Side-chain substitutions in a minibinder against ribosomal protein bS6

The target is bS6, a protein of the small ribosomal subunit, from Candidatus Karelsulcia muelleri. Its site comprises one face of a helix, the neighboring strands and the C-terminal tail.

Target sequence: MKYETVLIITPVLSSEKIKLTTLEYINYLIINKANLMFEEHWGVKKLAYPIKKKKYGFYHIFYYSANPKLIYNLDFKLNRDEKIIRFLTVKIGNEAFSYYKSSKKDVF

Starting binder, 85 residues: SLSKLLKEILLEILNGIKETDPKDVEEVAAWVNALIIVSGYIEDKKIRKEFVDKFRELRRQFLKEPGKSLDKTVDELIKIAEKIQ

Folding the sequences together gives this model.
């Protein structure tokens, strides 16, 4: 199954801590046998309304294939991580995935 | 630290390529995709350029001769990754 996960990371972290947080989830996907396909780093964005009293968040998006059981475990991990102010995982179809893939020059 | 985790992940991917039967072309391709994604976290511009240049050699070898061992080029990538502080 192919998935898109959007993370909104708290802006009160240093740039290094934000990268570390992102890399920790990449590691989690790799260790749990997900096939990480590509990512997008949207950076700091103003929120349409405050979330947990934050007006800004760091947006990061992963595109990957995984067993659906991994999604349950990932959601559980994300819910417990105080650095993540919001997340959304959506199952994506092959057409949507092909569109995202075409924006990356080194992805197979 | 960021550098320590990054190095660990890069080495895990590179060792994963060496441990994978080269004839398992889809599995090798998955490792190679992960490698370039994680290499984007290398902050030292000189190390990143060296790594990406060698990675492009790895990719060319893989595309030209699928199923052949990549170990020599993987070993060179390991040496570059070990420069990360």
């Amino acid at each position: 199954m192919k998935y898109e996960t959007v993370l909104i990371i708290t802006p009160v972290l240093s740039s290094e801590k934000i990268k570390l947080t992102t890399l920790e989830y990449i590691n989690y996907l790799i260790i749990n046998k997900a096939n990480l396909m590509f990512e997008e780093h949207w950076g700091v964005k103003k929120l349409a309304y405050p979330i947990k009293k934050k007006k800004y968040g760091f947006y990061h998006i992963f595109y990957y294939s995984a067993n659906p059981k991994l999604i349950y475990n990932l959601d559980f991990k994300l819910n417990r991580d105080e650095k993540i102010i919001r997340f959304l995982t959506v199952k994506i179809g092959n057409e949507a995935f092909s569109y995202y893939k075409s924006s990356k020059k080194d992805v197979f | 630290s960021l550098s320590k985790l990054l190095k660990e992940i890069l080495l895990e991917i590179l060792n994963g390529i060496k441990e994978t039967d080269p004839k398992d072309v889809e599995e090798v391709a998955a490792w190679v995709n992960a490698l370039i994604i994680v290499s984007g976290y290398i902050e030292d511009k000189k190390i990143r350029k060296e790594f990406v240049d060698k990675f492009r050699e790895l990719r060319r070898q893989f595309l030209k001769e699928p199923g052949k061992s990549l170990d020599k080029t993987v070993d060179e990538l390991i040496k570059i990754a070990e420069k990360i502080q």

All structures here are computed, and every statement about binding rests on a prediction, not a measurement.

At the start, the binder's first helix lies along the target helix from Glu16 to Ile30. Its second helix meets that helix too, along with the target strand from Asn35 to Glu39, and joins the third binder helix around the target's terminal Phe108. Each mutant is made from the best design so far and compared with it.

With I37K applied, predicted binding is greatly reduced. Ile37, in the binder's second helix, rests against the target strand from Leu36 to Glu39, whereas the lysine mutant cannot be placed reliably on the target. Burying a charge where a branched hydrocarbon sat is the likely cost, and isoleucine stays.

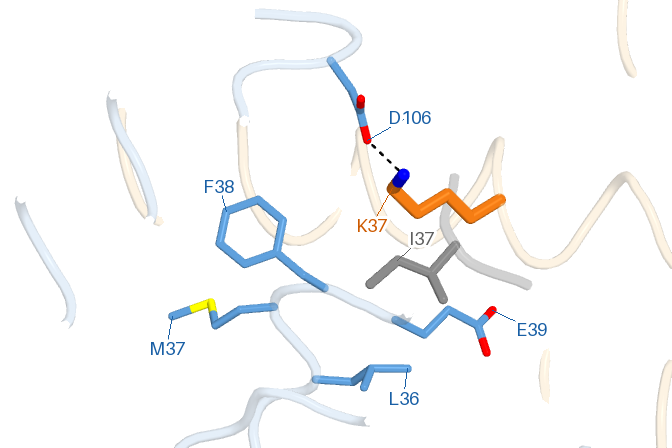
I37K, with the old side chain in gray, the new one in orange, and target Leu36 to Glu39 and Asp106 in blue. Only one of the repeated predictions is pictured each time, with dashes for its possible hydrogen bonds; some don't hold up in repeat predictions, and the text doesn't count them.

Modelled engagement of the target by the Y41S mutant wanes sharply. Tyr41, a turn further along, touches target Thr22, Leu23 and Ile26 and hydrogen bonds to Glu39. With serine, no dependable arrangement of the complex emerges, probably because so short a side chain can neither fill the ring's space nor reach the glutamate. Tyrosine is retained.

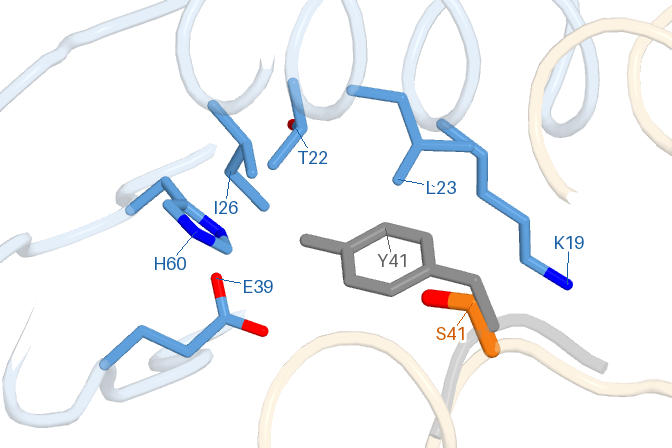
Y41S among target Lys19, Thr22, Leu23, Ile26, Glu39 and His60.

There is reason to expect that L6T makes binding stronger. Both leucine and threonine at this first-helix position only graze target Leu23, so local contacts do not explain the gain. Elsewhere, binder Arg56 forms a salt bridge with target Asp106 and binder Arg59 settles against it, while binder Glu43 loses its salt bridge to target Lys19 and sits near Glu16. A better hold on the tail may be responsible. L6T is carried forward.

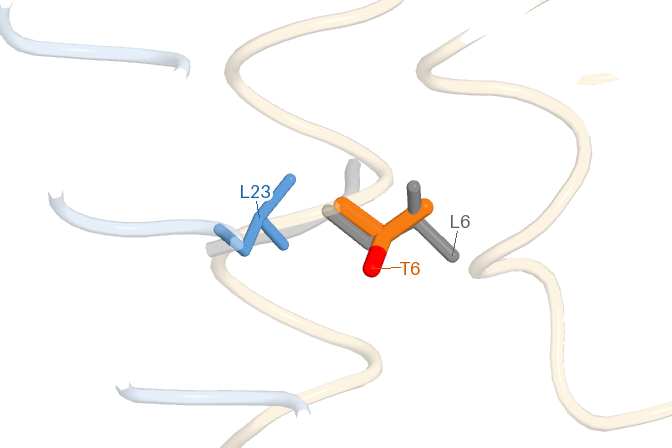
L6T beside target Leu23.

Per the model, V32I probably boosts affinity. Val32, in the second helix, touches target Phe108, but the larger isoleucine makes no consistent target contact in this mutant. Binder Leu2 picks up target Leu20, and binder Arg56 loses its salt bridge. These shifts offer no clear explanation, but V32I is kept.

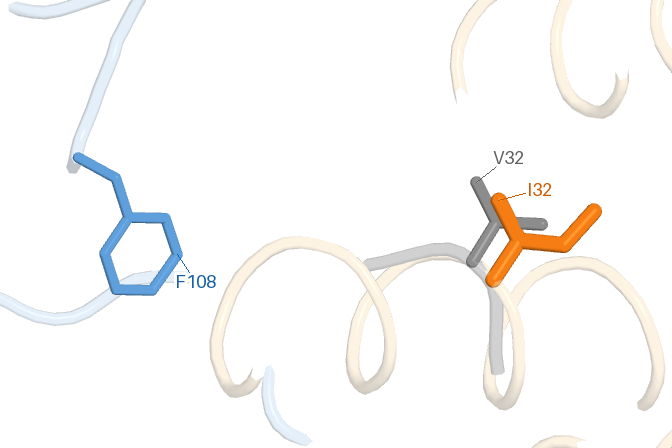
V32I beside target Phe108.

With I9V applied, binding is predicted to be roughly maintained. Ile9, in the first helix, contacts target Leu23 and Asn27, and the shorter valine reaches only Asn27. Binder Val38 now meets Leu23, which may compensate, although binder Leu2 and Ala34 lose target Leu20 and Ile30, respectively. The design keeps Ile9.

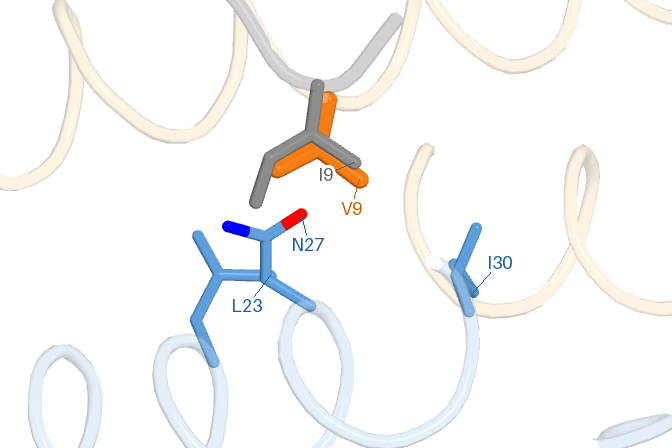
I9V with target Leu23, Asn27 and Ile30.

Computed engagement of the target intensifies with F55W. Phe55, in the third helix, has no lasting contact with the target, whereas the larger tryptophan reaches Asp106. Binder Arg59 also gains a hydrogen bond to that residue's backbone, and binder Tyr41 gains contact with target Thr22. The indole plausibly helps seat the tail, and F55W joins the best design so far.

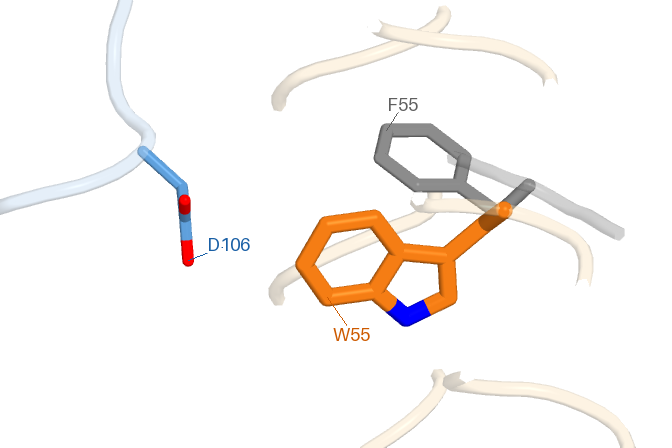
F55W beside target Asp106.

R59F is expected to make binding much weaker. Arg59, in the third helix, lies against target Asp106 and Phe108 and hydrogen bonds to the Asp106 backbone. Phenylalanine has no side-chain donor and keeps only the Phe108 contact. Binder Ala29 and Ile32 also lose touch with Phe108, and binder Asn33 loses its hydrogen bond there, suggesting that the whole tail loosens. Arginine stays.

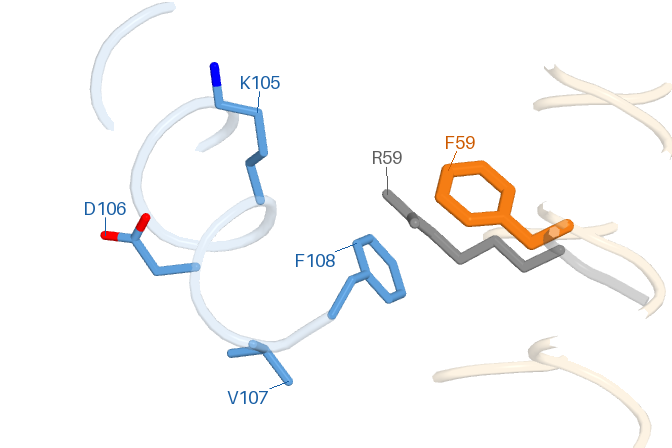
R59F with target Lys105, Asp106, Val107 and Phe108.

Per the model, Y41F probably lowers affinity by a wide margin. The ring still meets target Lys19, Thr22, Leu23 and Ile26, but without the hydroxyl it neither touches nor hydrogen bonds to Glu39. Binder Ile37 loses Glu39 as well, and binder Ile13 loses target Ile30. Together with Y41S, this suggests a need for a hydroxyl held at the full reach of the ring. Tyr41 remains.

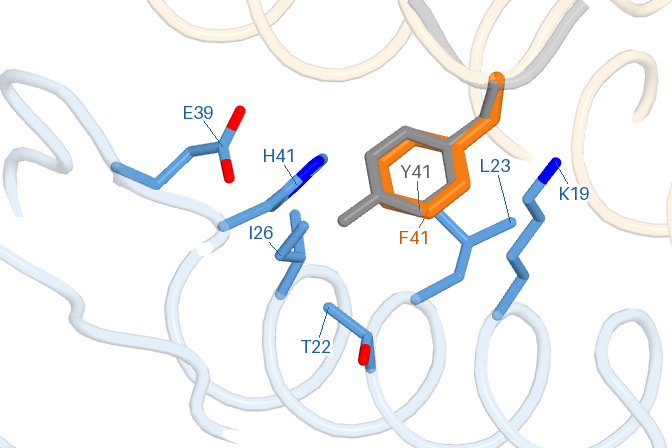
Y41F among target Lys19, Thr22, Leu23, Ile26, Glu39 and His41.

With E12Y applied, predicted binding is enhanced. Glu12, in the first helix, only brushes target Asn27 and Ile31, while tyrosine lies against Ile30 and Ile31. An aromatic ring presumably suits this nonpolar patch better than a carboxylate does. Binder Ile13 gives up target Ile30, and binder Arg59 adds a salt bridge to target Asp106. E12Y is carried forward.

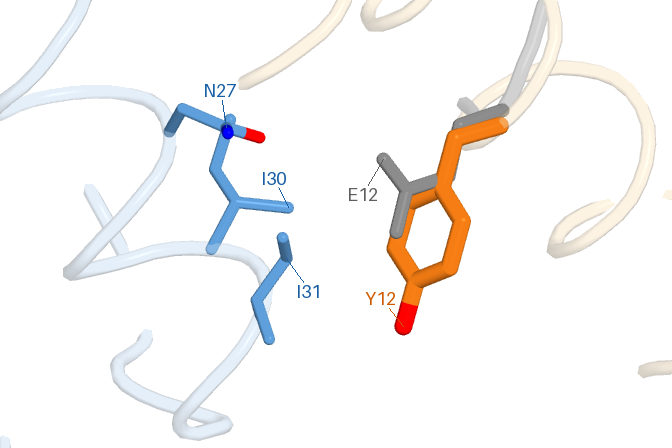
E12Y with target Asn27, Ile30 and Ile31.

Modelled engagement by the I9Y mutant wanes. Tyrosine contacts target Leu23 and Asn27 just as isoleucine does, but binder Leu2 and Leu5 both lose target Leu23, and Leu5 also loses Glu24. The bulky ring may lever the start of the first helix away. New contacts from binder Ile37 to target Ile26 and binder Tyr41 to target Thr22 apparently do not make up for this, and Ile9 stays.

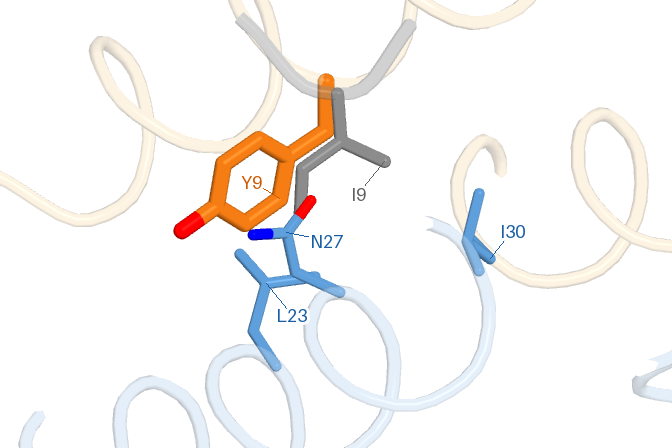
I9Y with target Leu23, Asn27 and Ile30.

There is reason to expect that R59N makes binding weaker. The short, neutral asparagine keeps none of arginine's hold on target Asp106 and Phe108, and binder Ile32 slips off Phe108, although binder Asn33 gains hydrogen bonds to the backbone of target Leu36 and Met37. Since phenylalanine also falls short, position 59 seems to need arginine's combination of length, charge and hydrogen bonding. The substitution is dropped.

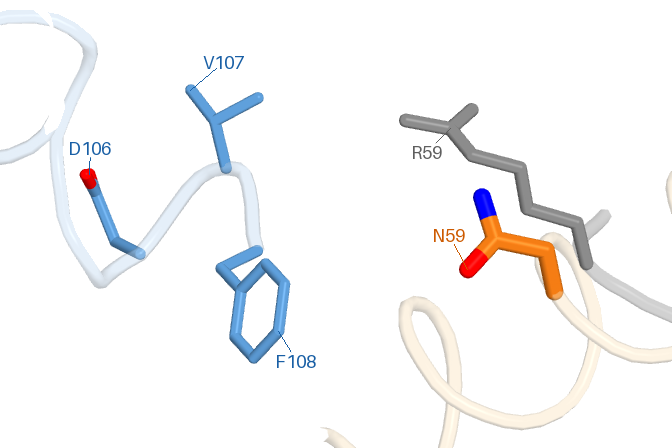
R59N with target Asp106, Val107 and Phe108.

Per the model, A29I probably leaves affinity about where it is. Either side chain at this second-helix position touches target Phe108, so the added bulk brings no new partner. Binder Arg59 meanwhile loses its packing and backbone hydrogen bond with target Asp106. Alanine is retained.

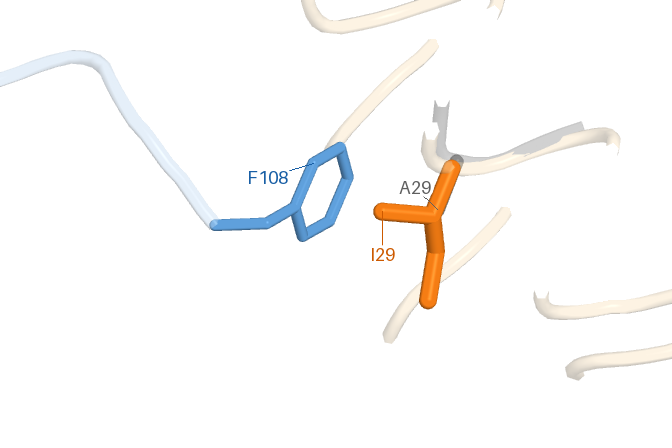
A29I beside target Phe108.

With A81V applied, computed binding is essentially maintained. Neither residue at this fourth-helix position makes a regular target contact, which fits the outcome. Elsewhere, binder Tyr41 trades packing on target Thr22 for a hydrogen bond, and binder Arg59 loses its salt bridge. Ala81 stays.

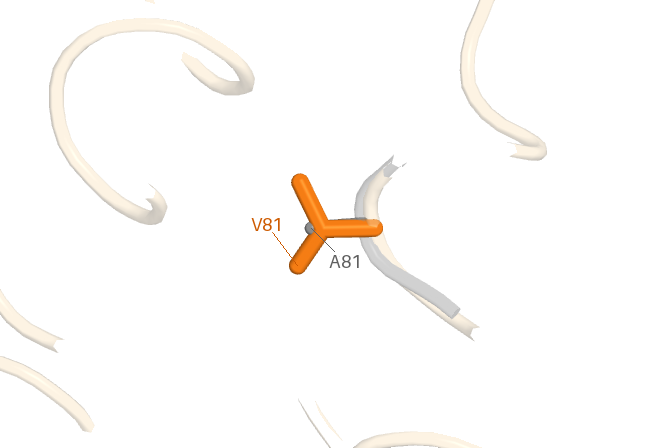
A81V, with no target residue near enough to be drawn.

Predicted engagement by the N33R mutant persists nearly unchanged. Like asparagine, arginine at this second-helix position touches target Phe108 and hydrogen bonds to its backbone. It adds a hydrogen bond to target Asn35 and contact with Met37. Losses may cancel these gains, as binder Ile37, Arg59 and Leu63 stop packing against target Met37, Asp106 and Phe108, respectively. Asn33 is kept.

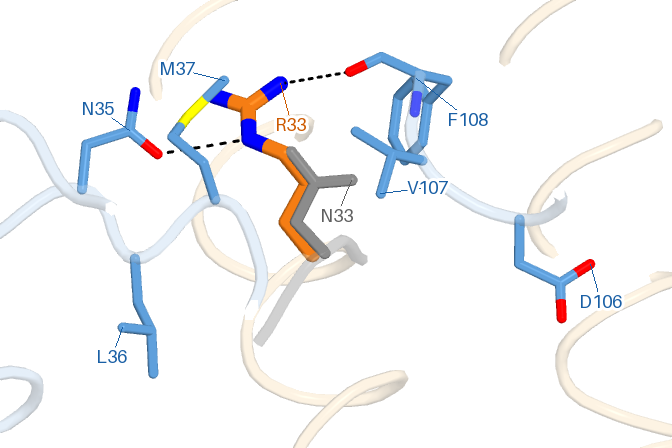
N33R with target Asn35 to Met37 and Asp106 to Phe108.

E43Q is expected to make binding neither appreciably stronger nor weaker. Glu43, in a binder loop, sits near the like charge of target Glu16, while neutral glutamine merely skims target Lys19. The repulsion appears to cost little, perhaps because solvent screens it. The substitution is not adopted.

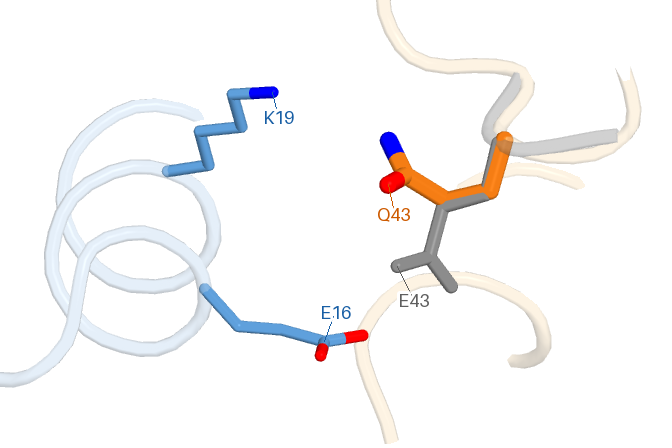
E43Q with target Glu16 and Lys19.

Per the model, I9V, now alongside Trp55 and Tyr12, probably does little to affinity. Valine again keeps target Asn27 and cedes Leu23 to binder Val38, and here binder Ile13 regains target Ile30. Neighbors seem able to cover for a slightly smaller side chain. Isoleucine remains.

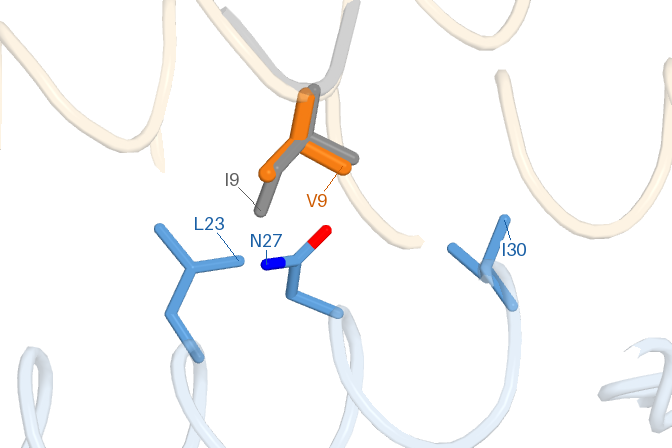
I9V with target Leu23, Asn27 and Ile30.

The best design overall carries L6T, E12Y, V32I and F55W. It is predicted to bind far better than the starting design, and its interface is modelled with confidence.

Final sequence: SLSKLTKEILLYILNGIKETDPKDVEEVAAWINALIIVSGYIEDKKIRKEFVDKWRELRRQFLKEPGKSLDKTVDELIKIAEKIQ

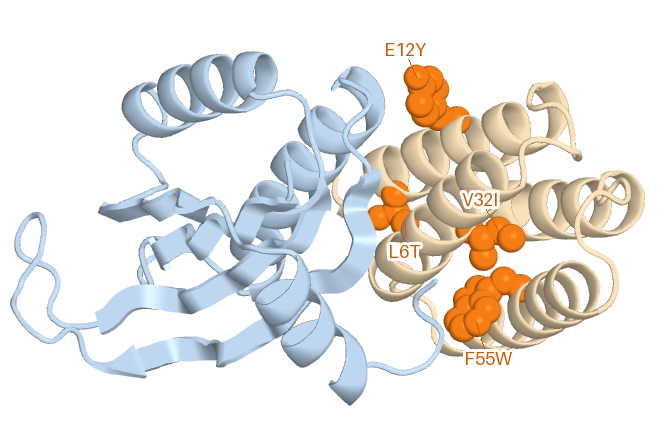
The final complex, with the target in pale blue, the binder in pale orange and the substituted side chains as orange spheres.

The predictions favor a binder that holds the target's helix, strand and tail together. At the center, they favor hydrophobic Ile37 against the target strand and Tyr41 with its ring on the target helix and its hydroxyl on Glu39. Along that helix, they favor aliphatic side chains at binder positions 2, 5 and 9, with isoleucine or valine at 9, and a tyrosine at 12 covering target Ile30 and Ile31. At the tail, binder Trp55 and Arg59 hold target Asp106, while binder residues 29, 32, 33, 59, 62 and 63 surround Phe108. Binder Thr6 and Ile32 are also preferred, though their own contacts do not show why.

The changes to avoid, by these predictions, are lysine at 37, loss of the ring or hydroxyl at 41, an aromatic or short neutral replacement for Arg59, and a bulky ring at 9. Little is expected from enlarging residues 29, 33 or 81, or from neutralizing the binder's Glu43.